The target is a phage ABA sandwich domain-containing protein: MTEQQIIKTLATEVMGWRWIYHVELDLWGWHSPDEFRKGWNPLENIADAWMIVEKFKNGDPILRAKFAVLLPVIIYEIEPKDICKAAMKVVAEHYGN

The starting binder is an antibody Fv: VH: QVQLVQSGAEVKKPGSSVKVSCKASGGSISSLAISWVRQAPGQGLEWMGWILGKYGLKNYAQKFQGRVIITADESSNTAYMELNSLKSEDTAVYYCAKLEHREYGLYVQMEPGLLDIWGQGTMVTVSS VL: DIVLTQTPLSLPVSLGDQASISCRSSQSLLDSNGETFLHWYLQKPGQSPKLLIYKVSNRFSGVPDRFSGSGSGTDFTLKISRVEAEDLGVYFCSQGDLDGTVTFGAGTKLELK

Co-folded model of the target and the binder:
């Protein structure tokens, strides 16, 4: 998978976002009912990656547990790519990807 | 109810171009997302691209990028697909189809893969 | 890129038979909102494709109830409970991406024995 394919999968299958065109900004971005966001990159930006963590934290307890055990134990050693890798493994295991 | 009527069959030489038309009735072409799909004889369906004329939005399949030009003309209520540098493997029936989309507020959302209304098809034959 | 694999490629039947056509996706098509953009089209001989089933199991307007769609994740099935002569032709599954791109399966030809 390319990095773009990973980002798309995480945005759609984890975050539940839709890829949408904003007519006034004249650009594509990720949309949820409350927000429009462009340039989301959880592979490189820790704040973006932490949105994935928050999604699992507040979601299905079984998926949350599967996700948590895949992360580094030491909190300051958790990097954006560790979060994305863990999330992708849960997606592949649970959604048949 | 929207209907799509396409131009007639064409015979072309290799290296030339073809421009297939798709005229809408029962709706404005600029407010429709028009997708183009081709089918070589005895083969499956191959997506080429789409246009939503109202916003000038286009998306081309990577295989056709640089060879295909998709346009919409509001005055004639007609969409066009032009394919350049024709080869014998471009011999196919070319379809236009309506791609479902939604507009709300400042947003346009495409309906993934949903082609609900199809034109009758246009046979393009590329031969020496 | 998502690949749709249809089986069988050719399905010989007698009129009145039940028919079952499979479409398998290389990746799950279930999104986190519970939607699956997997559609079925029928192309009768000499005609353009026509939408039969959208979003796995919803019959499009005018489609007889002998057609049913089912499946989830990566595995999807179109069933015809009793094949009629008007059902003969090539069946395609499709899926699309949020940017309006479309992927088709290779097709399954439903034909008389």
């Amino acid at each position: 998978m390319t990095e773009q394919q990973i980002i798309k999968t995480l945005a759609t299958e984890v975050m539940g976002w839709r890829w949408i065109y904003h007519v006034e900004l004249d650009l594509w971005g990720w949309h949820s009912p409350d927000e429009f966001r462009k340039g989301w990159n959880p592979l490189e930006n820790i704040a973006d990656a932490w949105m994935i963590v928050e999604k699992f934290k507040n979601g299905d307890p079984i998926l949350r547990a599967k996700f948590a055990v895949l992360l580094p134990v030491i909190i300051y050693e958790i990097e954006p790519k560790d979060i994305c890798k863990a999330a992708m493994k849960v997606v592949a295991e649970h959604y048949g990807n | 109810q929207v209907q799509l009527v396409q131009s007639g069959a064409e015979v072309k030489k290799p290296g030339s171009s073809v421009k297939v038309s798709c005229k809408a009735s029962g709706g404005s072409i600029s407010s429709l997302a028009i997708s183009w799909v081709r089918q070589a004889p005895g083969q499956g369906l191959e997506w080429m691209g789409w246009i939503l004329g109202k916003y000038g939005l286009k998306n081309y399949a990577q295989k056709f990028q640089g060879r295909v030009i998709i346009t919409a003309d509001e005055s004639s209520n007609t969409a066009y697909m032009e394919l350049n540098s024709l080869k014998s493997e471009d011999t196919a029936v070319y379809y236009c189809a309506k791609l479902e989309h939604r507009e709300y507020g400042l947003y346009v959302q495409m309906e993934p893969g949903l082609l609900d209304i199809w034109g009758q098809g246009t046979m393009v034959t590329v031969s020496s | 890129d998502i690949v749709l694999t249809q089986t069988p490629l050719s399905l010989p039947v007698s009129l009145g038979d039940q028919a079952s056509i499979s479409c398998r996706s290389s990746q799950s098509l279930l999104d986190s909102n519970g939607e699956t953009f997997l559609h079925w089209y029928l192309q009768k001989p000499g005609q353009s494709p026509k939408l039969l089933i959208y979003k796995v199991s919803n019959r499009f307007s005018g489609v007889p109830d002998r057609f049913s769609g089912s499946g989830s994740g990566t595995d999807f099935t179109l069933k015809i409970s009793r094949v009629e002569a008007e059902d003969l032709g090539v069946y395609f599954c499709s899926q699309g991406d949020l940017d309006g791109t479309v992927t088709f399966g290779a097709g399954t030809k439903l034909e008389l024995k």

The site spans a strand region of the target, including Arg18 to His22, Trp28 and His31, and helical residues such as Lys8, Thr12 and Glu13. VH initially sits mainly around target Ile20 to Val23, while VL reaches Arg18 and the helices. Numbering is sequential along each chain. Nothing is measured in the lab: every structure is predicted, and every effect is judged from the modelled interface. Each candidate is compared with the parent sequence, the best design so far.

The first candidate is VH Leu57Ile/Val108Gly. Both original residues pack against target Tyr21, and Val108 also hydrogen-bonds to it backbone to backbone. This is predicted to be a much weaker binder than the parent, with no reliable pose. Glycine may loosen the backbone pairing, though the isoleucine could also be responsible.

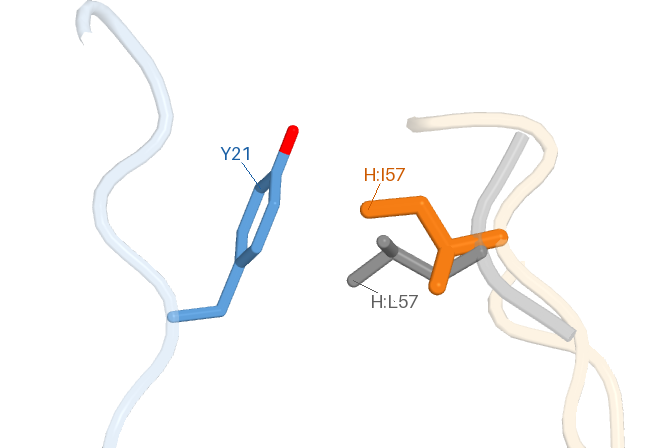
VH Leu57Ile laid onto the parent pose near target Tyr21, with the old side chain gray, the new one orange and target residues blue. Dashes in these pictures mark polar contacts in a single prediction; the text follows the consensus of the predictions, so the two can differ.

VH Tyr55 lies against target Tyr21 and Val23, while VL Asp99 only grazes target Trp19. When VH Tyr55Val and VL Asp99Gln are introduced, predicted binding declines. The placement becomes uncertain, perhaps because valine cannot cover the surface that the ring does.

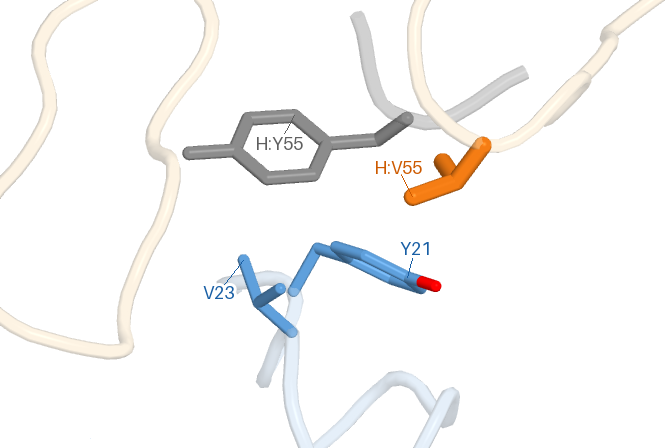
VH Tyr55Val with target Tyr21 and Val23.

VL Leu98Pro replaces a side chain resting on target Arg18 and Trp19. The modelled binder holds on about as tightly as the parent. Proline gives up Arg18 but keeps Trp19, suggesting that a compact nonpolar residue suffices. The parent keeps leucine.

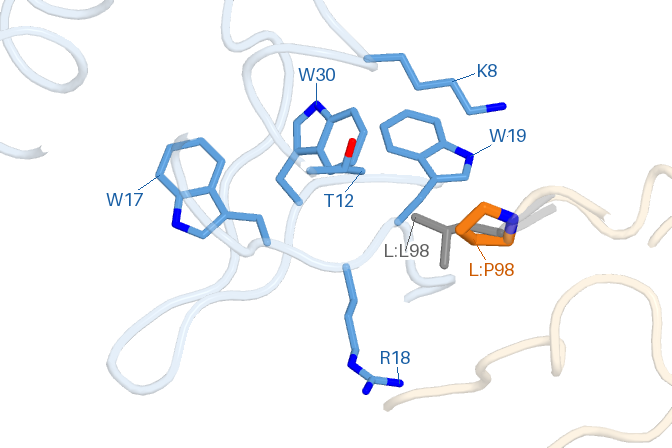
VL Leu98Pro with target Arg18, Trp19 and Trp30.

VH Leu57Arg puts a charge where leucine meets target Tyr21. It is expected to weaken binding. No dependable pose emerges, and a long, charged side chain probably fits this aromatic patch poorly.

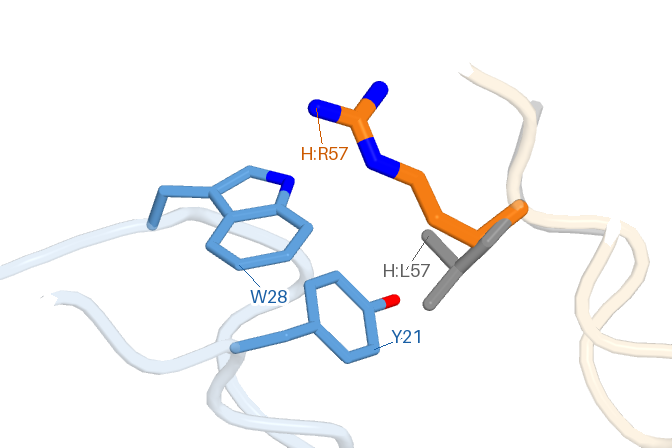
VH Leu57Arg laid onto the parent pose near target Tyr21 and Trp28.

Consider VH Trp50Arg, at a residue that packs against target Trp28. It hurts predicted binding. The model cannot settle on a placement, plausibly because arginine is a poor substitute for the broad indole ring.

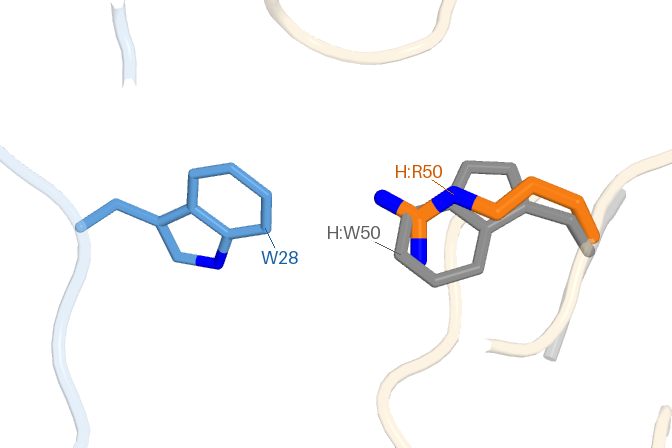
VH Trp50Arg laid onto the parent pose near target Trp28.

The next candidate is VH Leu106Phe/Tyr107Asn. Leu106 touches target His22, Val23 and Glu24 and pairs with the Val23 backbone; Tyr107 covers target Ile20, His22, His31 and Phe36. The candidate is computed to be the weaker binder, and its pose is unresolved. Crowding at 106 or lost packing at 107 could each explain this.

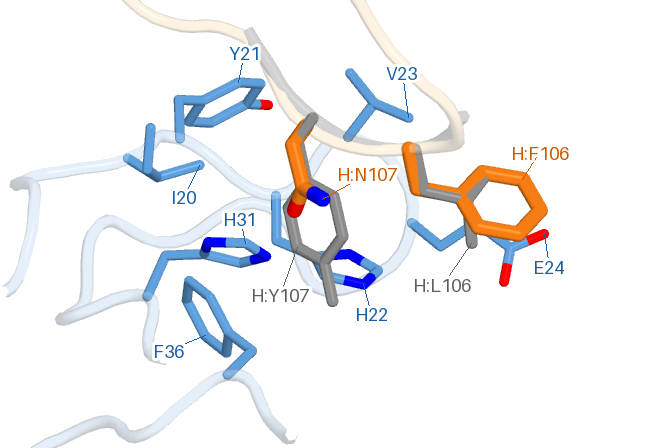
VH Leu106Phe/Tyr107Asn with target Ile20 to Glu24, His31 and Phe36.

VH Leu106Gly removes that same leucine side chain. It comes with VL Ser32Ala, where serine hydrogen-bonds to the backbone of target Thr12 and Gly16 and touches Glu13. When both are introduced, predicted binding improves. Gly106 retains the Val23 backbone bond, while Ala32 bonds to Thr12 through its own backbone and stays against Glu13. Small residues may let these loops seat more easily, though neither mutation can be credited alone. This becomes the parent sequence.

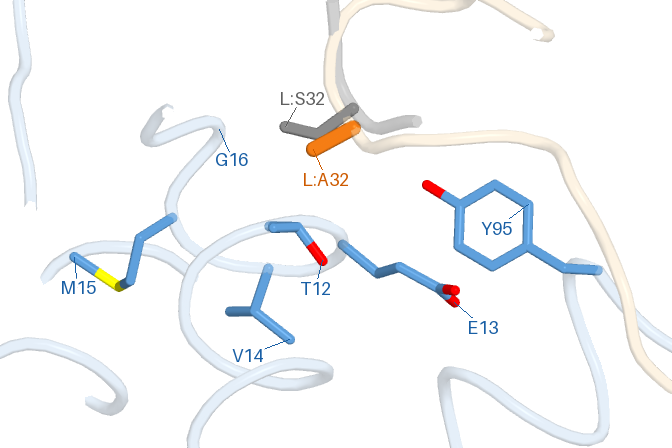
VL Ser32Ala with target Thr12, Glu13 and Gly16.

VL Asp97 forms a salt bridge with target Lys8. After VL Asp97Thr, the modelled binder holds on more loosely than the parent. Threonine makes no lasting contact, and VH Tyr104 leaves target Ile20. Losing the charge pair is the likely cause.

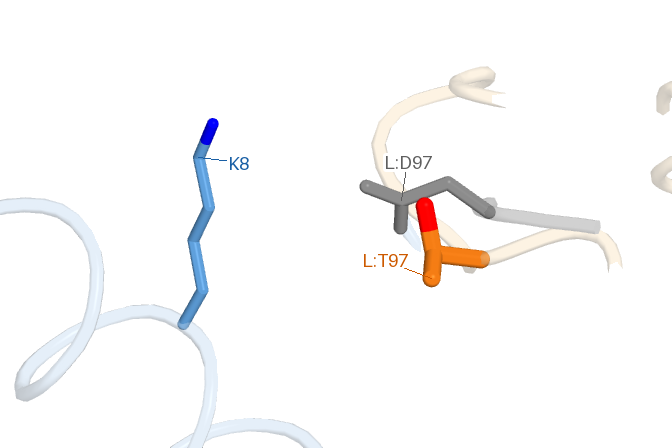
VL Asp97Thr with target Lys8.

VL Asn33Trp/Glu35Gln changes an asparagine that hydrogen-bonds to the target Gly16 backbone and a glutamate paired with target Arg18. It is expected to weaken binding. With no trustworthy pose, the indole's bulk and the missing charge both remain possible causes.

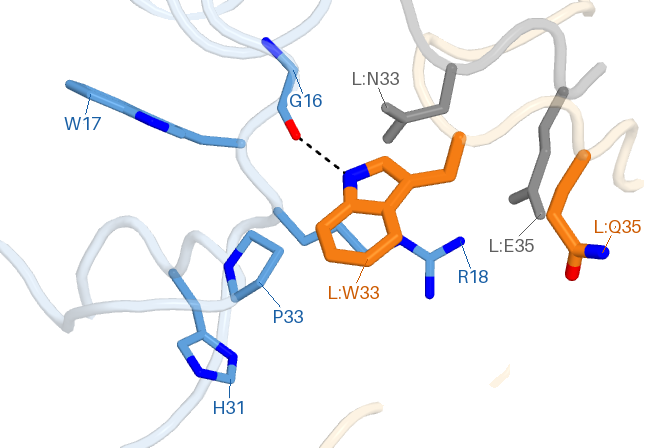
VL Asn33Trp/Glu35Gln with target Gly16, Trp17 and Arg18.

Now take VH Tyr104Phe with VL Asp97Gln, at residues that meet target Ile20 and Lys8 respectively. The pair hurts predicted binding. Phe104 still packs against Ile20, but Gln97 finds no stable partner, and VL Leu98 loses target Trp19. As with threonine, a neutral residue at 97 seems unable to replace the acid.

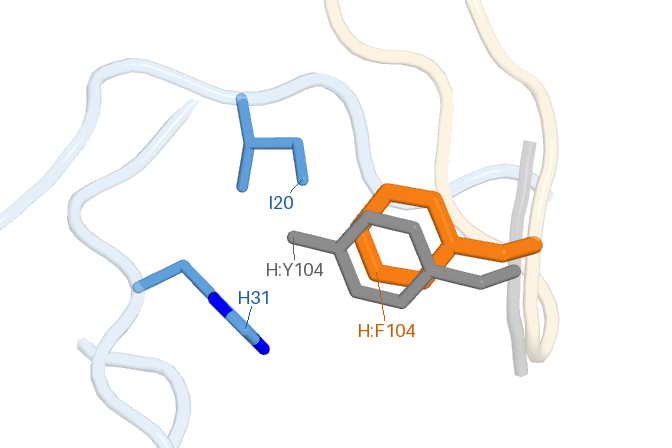
VH Tyr104Phe with target Ile20 and His31.

VH Tyr107Leu/Gln109Asp alters the tyrosine spanning target Ile20, His22, His31 and Phe36, and a glutamine that also touches Ile20. The candidate is predicted to be neither stronger nor weaker. Leu107 keeps all but Phe36, and Asp109 adds a salt bridge to target Arg18. VH Met110 gains a backbone hydrogen bond to Arg18, while VH Tyr104 loses Ile20. Gains and losses may cancel, and the parent stays.

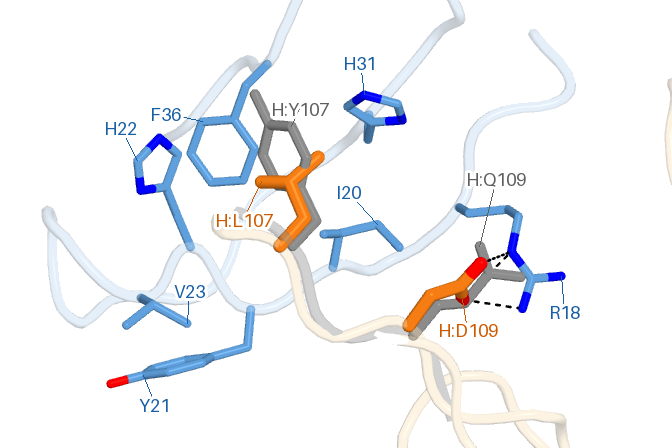
VH Tyr107Leu/Gln109Asp with target Arg18, Ile20, His22, His31 and Phe36.

VL Gln27 has no consistent target contact, and VL Asp31 forms a salt bridge with target Arg18. When VL Gln27Tyr/Asp31His is introduced, predicted binding improves. Tyr27 also stays clear of the target, while the new histidine packs against target Thr12. VH Met110 gains its backbone bond to Arg18, but VH Tyr104 loses Ile20 and VL Asn33 loses its hydrogen bond to Gly16. These exchanges do not clearly explain the gain, although they suggest the salt bridge is dispensable. Both mutations join the parent sequence.

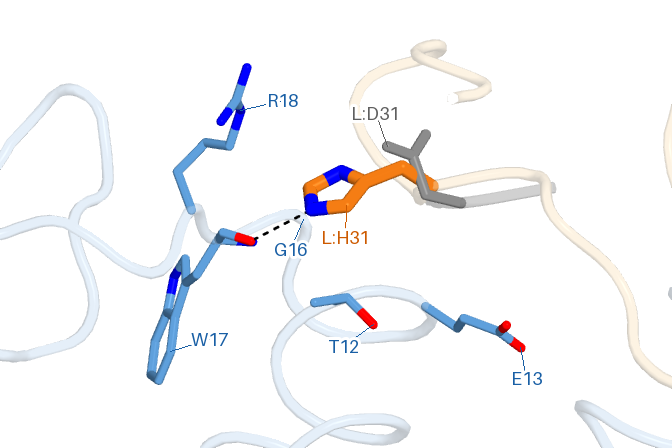
VL Asp31His with target Thr12, Glu13 and Arg18.

VH Trp50 now only brushes target Trp28, and VL Phe37 rests against target Arg18. After VH Trp50Thr and VL Phe37Tyr, the binder is predicted to hold on far more loosely, without a credible pose. So light a contact at 50 hardly explains this. The tryptophan may support neighboring loops, or the added hydroxyl at 37 may fit badly.

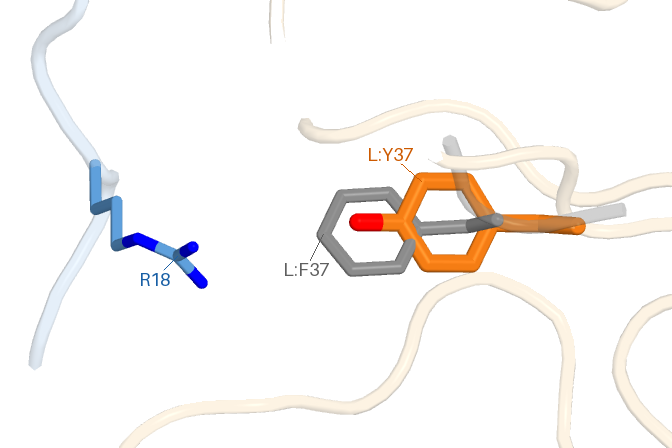
VL Phe37Tyr with target Arg18.

VH Tyr55Leu/Tyr107Arg replaces the rings lying on target Tyr21 and Val23 and on the patch around target Ile20 and His22. It is expected to weaken binding greatly. The pose is undetermined; lost aromatic surface and a positive charge near target histidines and Arg18 could both contribute.

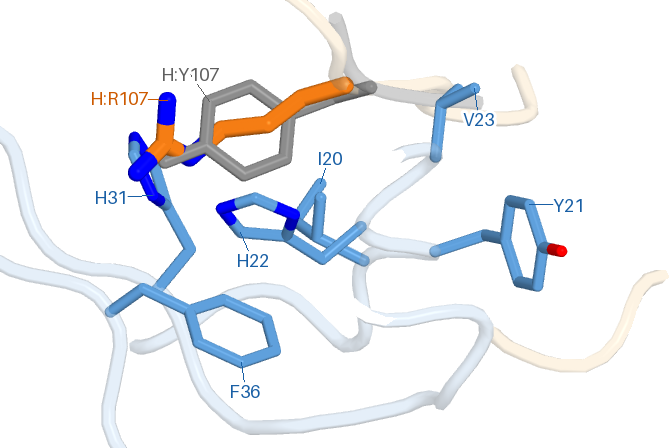
VH Tyr107Arg with target Ile20, His22, His31 and Phe36.

Consider VH Tyr107Ile, which changes the ring on that same patch by itself. It hurts predicted binding. Isoleucine keeps target Ile20 and His22 but misses His31 and Phe36. Leucine, alongside Asp109, does reach target His31, so reach may matter more than aromaticity.

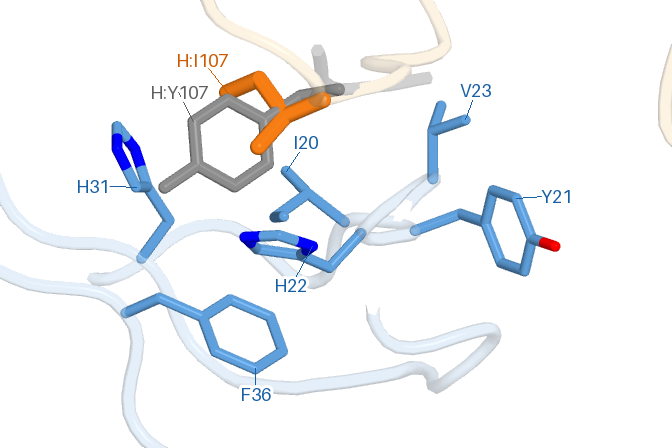
VH Tyr107Ile with target Ile20, His22, His31 and Phe36.

The VL Asn33Tyr candidate replaces an asparagine that now simply rests against target Gly16. It is predicted to be a far stronger binder, and the pose shifts. Tyr33 packs against target Thr12 and Arg18, hydrogen-bonds to the Trp19 backbone, and bonds to Glu13 through its own backbone. VL Tyr27 now reaches target Thr2 and Gln5. VH Tyr107 gains a hydrogen bond to target His31 but leaves Phe36, and the backbone bonds from VH Met110 and VL Ala32 disappear. Tyrosine probably bridges helix and strand with a ring and a hydroxyl, a combination the earlier tryptophan lacks, though that candidate also changes Glu35. The mutation is kept.

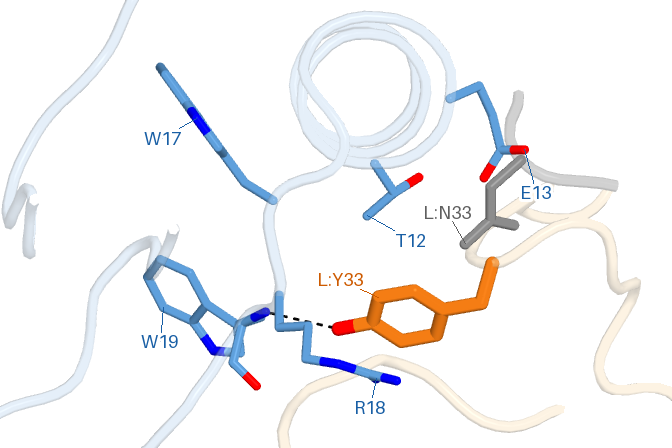
VL Asn33Tyr with target Thr12, Glu13, Arg18 and Trp19, the earlier binder laid onto the new pose.

The best design carries VH Leu106Gly and VL Gln27Tyr/Asp31His/Ser32Ala/Asn33Tyr. Its interface is confidently modelled, and its predicted binding is far better than at the start: VH: QVQLVQSGAEVKKPGSSVKVSCKASGGSISSLAISWVRQAPGQGLEWMGWILGKYGLKNYAQKFQGRVIITADESSNTAYMELNSLKSEDTAVYYCAKLEHREYGGYVQMEPGLLDIWGQGTMVTVSS VL: DIVLTQTPLSLPVSLGDQASISCRSSYSLLHAYGETFLHWYLQKPGQSPKLLIYKVSNRFSGVPDRFSGSGSGTDFTLKISRVEAEDLGVYFCSQGDLDGTVTFGAGTKLELK

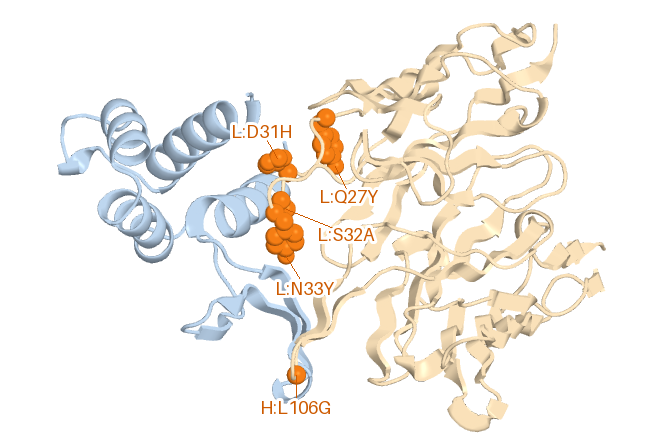
The final complex, with the target pale blue, the binder pale orange and the mutated side chains as orange spheres.

The predictions favor a binder that grips both the strand region and the neighboring helix. In VH, Gly106 and Val108 pair with the backbone of target Val23 and Tyr21, and position 106 needs no side chain to do so. Position 107 favors tyrosine, which covers target Ile20, His22 and His31, while Gln109 meets Arg18 and Ile20. Trp50, Tyr55 and Leu57 supply aromatic and nonpolar surface for target Trp28, Val23 and Tyr21.

In VL, the clearest preferences are tyrosine at 33, between target Thr12 and Arg18, and an acid at 97, facing Lys8. Position 98 suits a nonpolar residue against target Trp19. Tyr27, His31 and Ala32 line the helical side, although their separate contributions are untested.

The predictions argue against arginine at VH 50 or 57, isoleucine at VH 107 and neutral replacements for VL Asp97. Paired mutations add a more tentative warning against shrinking VH Trp50, Tyr55 or Val108, or placing asparagine or arginine at VH 107.